What makes a binder better against the Immunity repressor: one design run, round by round

Target, Immunity repressor: MITDNGNEGSAMALRKVRVSARVIGHLEGSDAWQSGQRVVESGYERQSTVDMTEAIKAARRRKDGSVTVELDDEQRDALYSMADVMAIGAADNVTAPGDPYGDNDAVSDLNAARALMRQLKRLETS
Starting binder, an 85-residue minibinder: MLEDIYEEFIDALDAAVPDEDEREAVKREARALYEAFEEKAEGIDPDDKRARRKLRRKFFVENLALLAFAPPPLYRLMRRKYRSL

No measured binding data enter this document: the structures, like every effect described, are computed.

1. The first round makes three edits to the binder's third helix: K to N at position 54, L to M at position 66 and F to S at position 69. The triple variant is inferior by the score, so the starting design remains the running best. In that design, L66 rests against the target's S35, and F69 fills a patch made by the target's G36, V40 and T49, while K54 has no steady contact. With the edits, the model no longer settles on a reliable placement for the binder. A likely contributor is F69S, which swaps a large aromatic ring for a small polar group at a greasy patch, but the round can't separate the three.

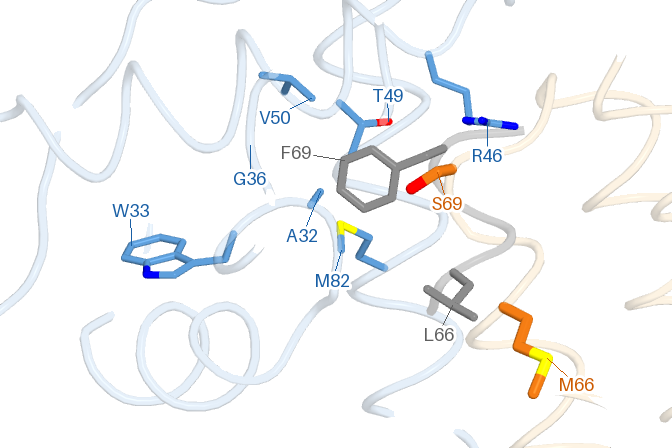
Binder edits F to S at position 69 and L to M at position 66, with the old side chains in gray, the new ones in orange and target residues A32, W33, G36, R46, T49, V50 and M82 in blue. The close-ups each come from a single predicted structure, whose polar contacts are dashed; the description keeps to bonds found in a majority of the models.

2. Next come D to N at position 21 and A to R at position 25, both on helix 2, and R to A at position 50 on helix 3. By the model, this variant is less likely to bind, and the running best doesn't change. Before the edits, D21 has no steady target contact, A25 only grazes the target's V39 and S42, and R50 only grazes T95. Afterwards the predicted pose is too uncertain to read contacts from. One plausible reason is that a long, charged arginine suits the edge of V39 poorly where a small alanine sat, though the other two edits may matter too.

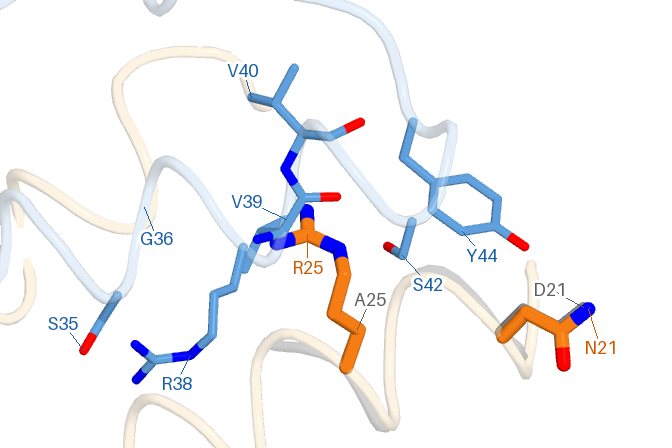
Binder edits A to R at position 25 and D to N at position 21, laid onto the earlier design's pose, near target S35, G36, R38, V39, V40, S42 and Y44.

3. This round combines L to M at position 64 and L to H at position 66, on helix 3, with P to L at position 72, on helix 4. The combination is predicted to destabilize the complex, and the running best stays in place. L64 had been lying against the target's V85, L66 against S35 and P72 against R46. None of these contacts can be confirmed in the variant, whose placement is unsure. Histidine is more polar than leucine, which may cost some hydrophobic burial at 66, but the data don't single out any one edit.

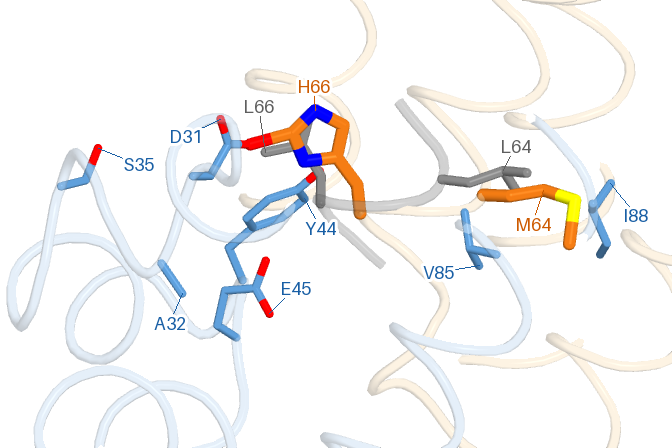
Binder edits L to H at position 66 and L to M at position 64, near target D31, A32, S35, Y44, E45, V85 and I88.

4. Here there is a single edit, R to Y at position 57 on helix 3. It is inferior by the score and isn't carried forward. In the running best, R57 forms a salt bridge with the target's D92 and also packs against it. Tyrosine is aromatic and carries no positive charge, so it can't replace that salt bridge, and the model loses confidence in the pose. Because nothing else changes, the loss can be assigned to this position, and the missing charge is the likeliest reason.

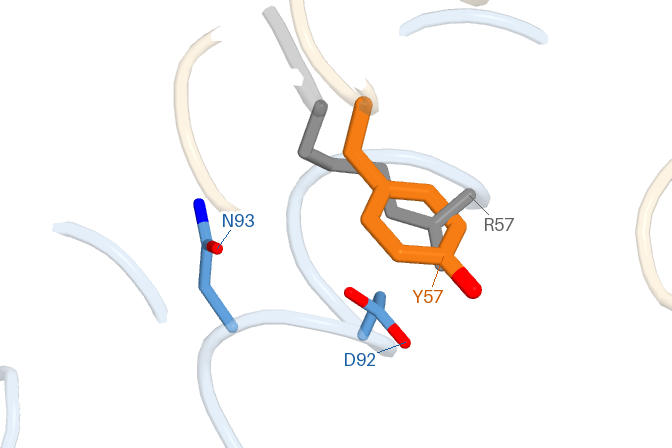
Binder edit R to Y at position 57, near target D92 and N93.

5. Two charge reversals are tried together: E to R at position 29 on helix 2 and K to E at position 54 on helix 3. The model rates the pair less likely to bind, leaving the running best as it was. E29 had been a busy residue, with a hydrogen bond to the target's S35, a salt bridge to R38 and packing on S35, R38 and V39. K54 had no steady contact. An arginine at 29 would face the target's R38 with like charge, a probable reason for the lost confidence in the pose, although K54E can't be excluded.

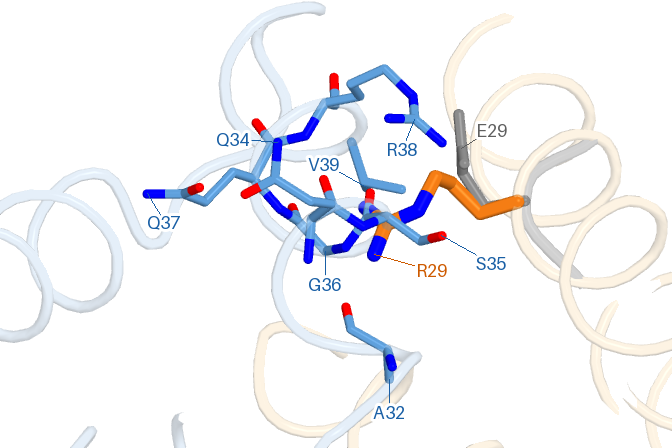
Binder edit E to R at position 29, laid onto the earlier design's pose, near target A32, Q34, S35, G36, Q37, R38 and V39.

6. The edits now are V to I at position 61 and F to M at position 69, both on helix 3. By the score the variant is level with the running best, which is kept. I61 packs on the target's I88 where V61 packed on V85. M69 keeps T49 and picks up E45, but gives up G36 and V40. Elsewhere, the binder's K54 gains a salt bridge with D99, while L66 loses S35 and E29 loses its packing on R38. Gains and losses may roughly cancel, since both new side chains are still hydrophobic.

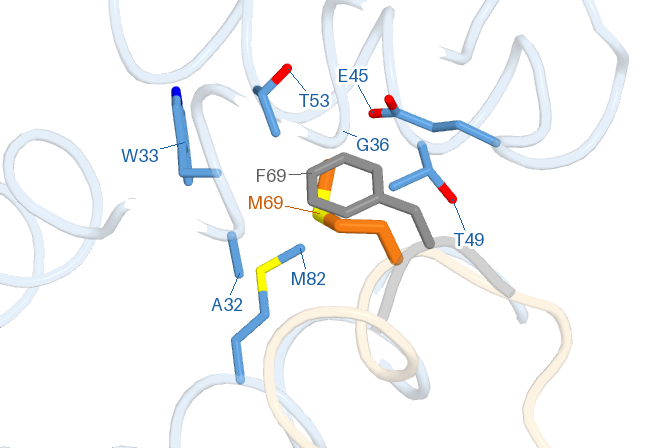
Binder edit F to M at position 69, near target A32, W33, G36, E45, T49, T53 and M82.

7. This round pairs A to K at position 36, on helix 2, with E to D at position 62, on helix 3. The pair is superior by the score, and both edits are carried forward into a new running best. A36 had touched nothing steadily; K36 forms a salt bridge with the target's D31. E62 had hydrogen bonds to S30 and to the backbone of D31 and A32; the shorter D62 gives these up and packs on A32. Opposite charges meeting at D31 are a reasonable explanation for the gain, but the edits were not tested apart.

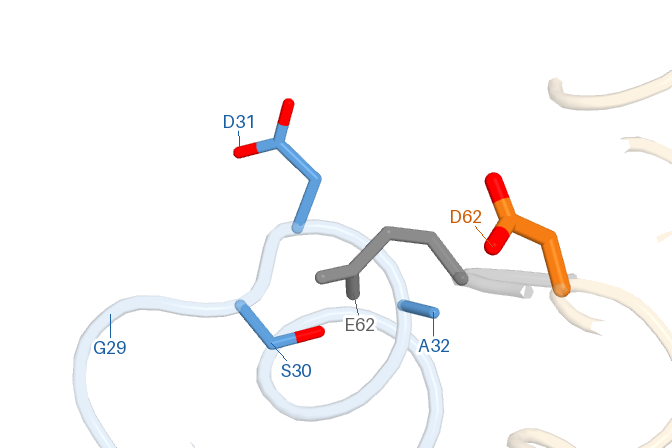
Binder edit E to D at position 62, near target G29, S30, D31 and A32.

8. A lone edit follows, L to I at position 33 on helix 2. It is predicted to stabilize the complex, so I33 joins the running best. Neither the old leucine nor the new isoleucine makes a steady contact with the target, and no other contact is seen to change. The contacts therefore don't explain the improvement.

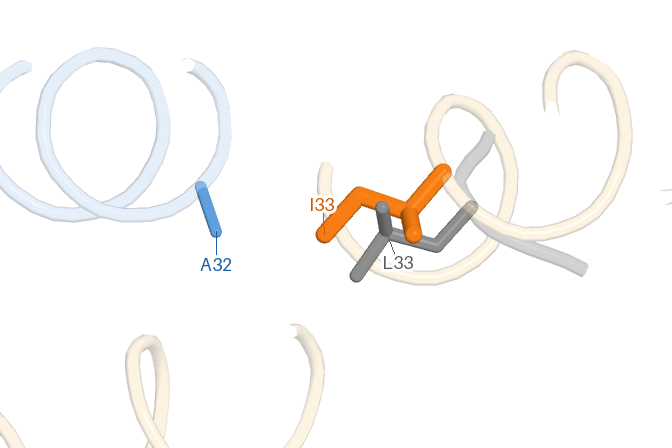
Binder edit L to I at position 33, with target A32 drawn.

9. Three edits arrive together: A to L at position 25 on helix 2, and A to G at position 65 and F to A at position 69 on helix 3. The variant is far inferior by the score, and none of it is kept. In the running best, A25 brushes V39, A65 packs on A32, and F69 covers W33, G36, Q37, V40, T49 and M82, with its backbone hydrogen-bonded to R46. The new pose is too uncertain to show what replaces them. Lost hydrophobic surface at 69 could contribute, as could the bulkier leucine at 25; this round alone can't say which.

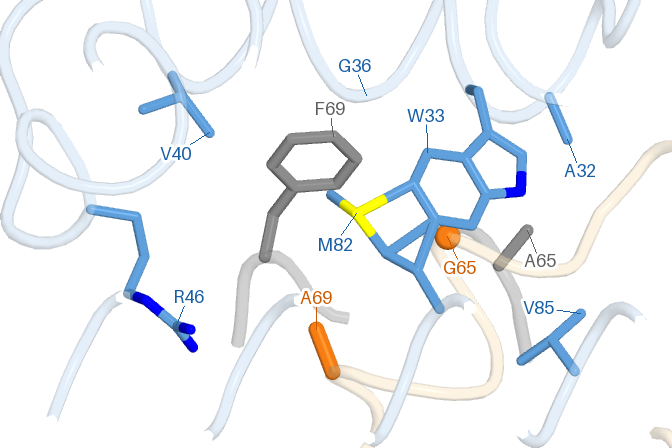
Binder edits F to A at position 69 and A to G at position 65, laid onto the earlier design's pose, near target A32, W33, G36, V40, R46, M82 and V85.

10. Near the binder's C-terminal end, K to L at position 81 and Y to L at position 82 are made together. By the model, this version is much less likely to bind, and the running best stands. K81 has no steady target contact, whereas Y82 packs on the target's I88. Leucine is hydrophobic too, but lacks tyrosine's aromatic ring and hydroxyl, which may be part of the cost. With no dependable pose, and with K81's charge removed as well, the cause stays open.

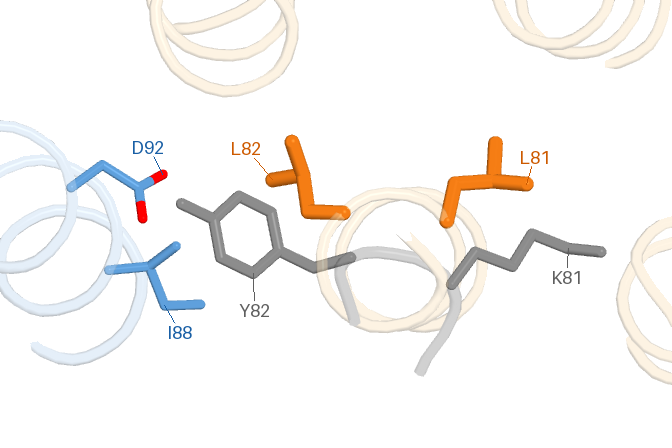
Binder edits Y to L at position 82 and K to L at position 81, near target I88 and D92.

11. Position 62 on helix 3 is revisited alone, D to T. The edit is predicted to destabilize the complex and is dropped. D62 packs on the target's A32, while T62 only skims it. E22 gains a hydrogen bond to Y44, yet F69 loses its contact with Q37. As the only edit, D62T accounts for the drop, and the weakened contact with A32 is the most direct explanation on view.

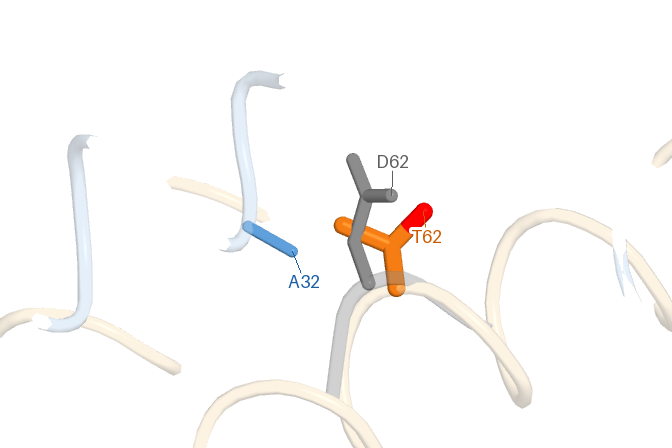
Binder edit D to T at position 62, near target A32.

12. A to G at position 25 and E to Q at position 29, on helix 2, are joined by L to V at position 66, on helix 3. The trio is far inferior by the score, so the running best is unchanged. G25 loses even the light touch on V39. Q29 keeps a hydrogen bond to R38 but, being uncharged, has no salt bridge with it, and its contacts with S35 are gone. V66 only grazes S35, and F69 lets go of Q37 and V40. The lost charge pairing at 29 is a likely part of the damage, not necessarily all of it.

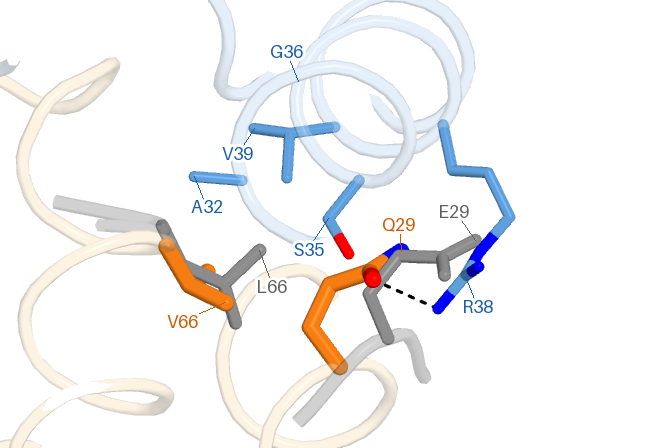
Binder edits E to Q at position 29 and L to V at position 66, near target A32, S35, G36, R38 and V39.

13. The edits are V to I at position 26 on helix 2, F to A at position 69 on helix 3 and P to S at position 71 in the loop that follows. Together they are far superior by the score, and all three enter the running best. I26 now packs on V39, which V26 merely brushed. A69 keeps W33 and G36 and has a backbone hydrogen bond to T49, though it touches less than F69 did. S71 has no steady contact. Nearby, A70 gains G36 and V39, and L64 gains V85. Perhaps the smaller residue at 69 lets its neighbors sit closer, but no edit can be credited alone.

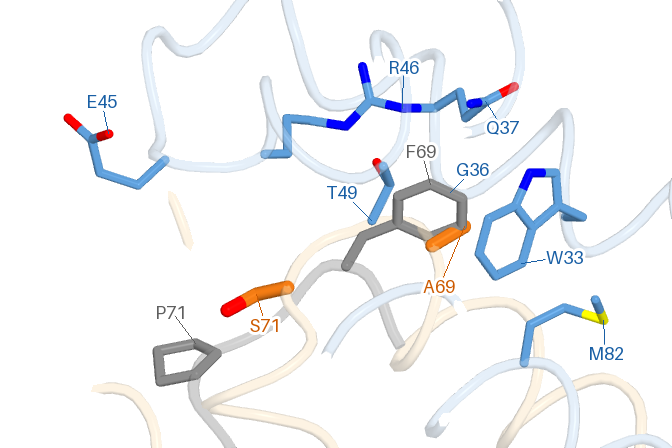
Binder edits F to A at position 69 and P to S at position 71, near target W33, G36, Q37, E45, R46, T49 and M82.

14. Now E to Q at position 22 on helix 2 is combined with N to L at position 63 and A to G at position 65 on helix 3. This variant is more likely to bind, by the model, and all three edits are carried forward. The edited positions don't show why: Q22 and G65 touch the target more lightly than E22 and A65 did, and L63 has no steady contact, like N63 before it. The visible gain is at E29, which recovers its hydrogen bond to S35 and its packing on R38 and V39.

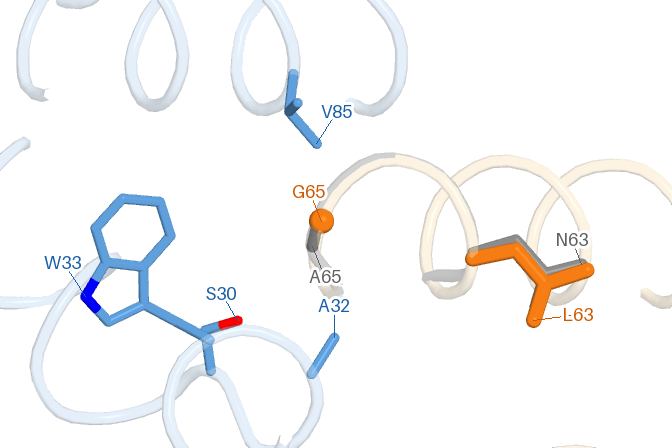
Binder edits A to G at position 65 and N to L at position 63, near target S30, A32, W33 and V85.

15. Two edits are tried: D to I at position 19, in a loop, and P to M at position 72, on helix 4. The result is predicted to destabilize the complex strongly, and the running best is retained. P72 packs on T49, D77 and A78, but M72 keeps only D77. Position 19 has no steady target contact before or after, and Y82 gains I88. The lost packing at 72 may explain some of the drop, though D19I could also contribute.

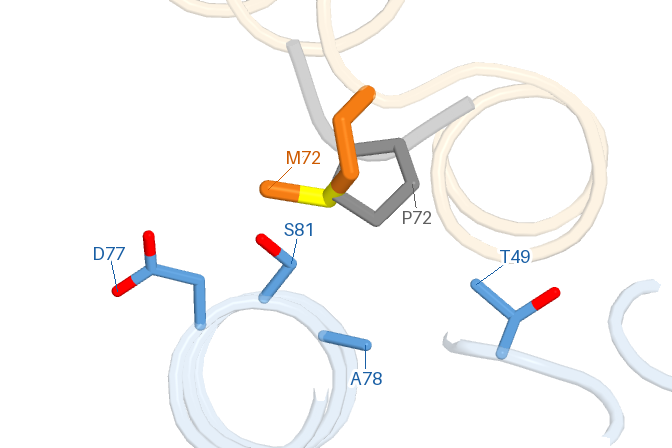
Binder edit P to M at position 72, near target T49, D77, A78 and S81.

16. The round pairs D to N at position 62 with G to V at position 65, both on helix 3. It scores about even with the running best, which is kept. N62 packs on A32 just as D62 did. V65 packs on A32, W33 and V85, which G65 only grazed, and R79 gains packing on D84, while P72 loses D77. The extra hydrophobic contact at 65 brings no clear predicted benefit here.

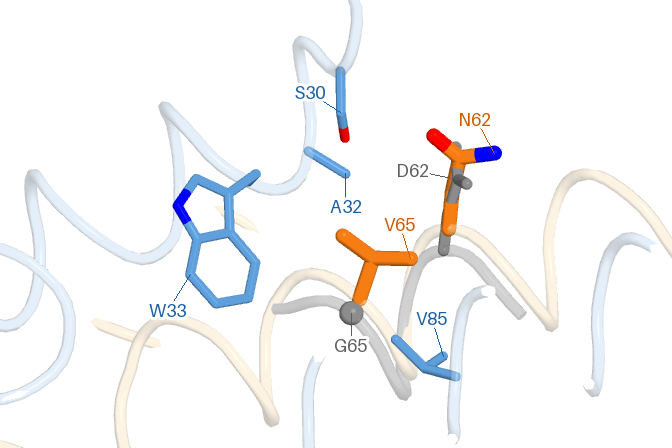
Binder edits G to V at position 65 and D to N at position 62, near target S30, A32, W33 and V85.

The overall best is therefore the design from round 14, far superior to the start by the score, with a confidently predicted interface: MLEDIYEEFIDALDAAVPDEDQREAIKREARAIYEKFEEKAEGIDPDDKRARRKLRRKFFVDLLGLLAAASPPLYRLMRRKYRSL

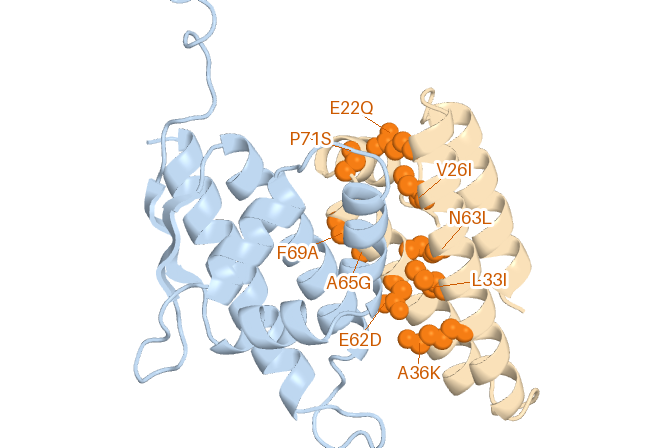
The whole final complex, with the target in pale blue, the binder in pale orange and the side chains that differ from the start as orange spheres.

What does this target want from a binder? The predictions favor charges matched to its own. R57 opposite D92 is the clearest case, because replacing it alone hurts. E29 opposite R38 and S35 looks similar: both R and Q there belong to losing combinations. K36 facing D31 arrives with an improvement, and the final model also pairs R50 with D99, R76 with D77 and R79 with D84.

Between these charges, the predictions favor hydrophobic side chains that fit: I26 on V39, L64 on V85, and L66 beside S35, where M, H and V all appear only in losing combinations. P72 is best left alone on present evidence, since L and M both come with losses, never tested singly. Y82 also deserves caution.

Small residues suit some spots. A25 against V39 loses in company with R, L or G. At 69, alanine fails in one combination and succeeds in another, so its neighbors seem to matter. Position 65 accepts G or V. At 62, D or N keeps the contact with A32, while T weakens it and is predicted to be worse.

Avoid, then, putting like charge against R38, removing the positive charge facing D92, or assuming that more contact always means a better prediction.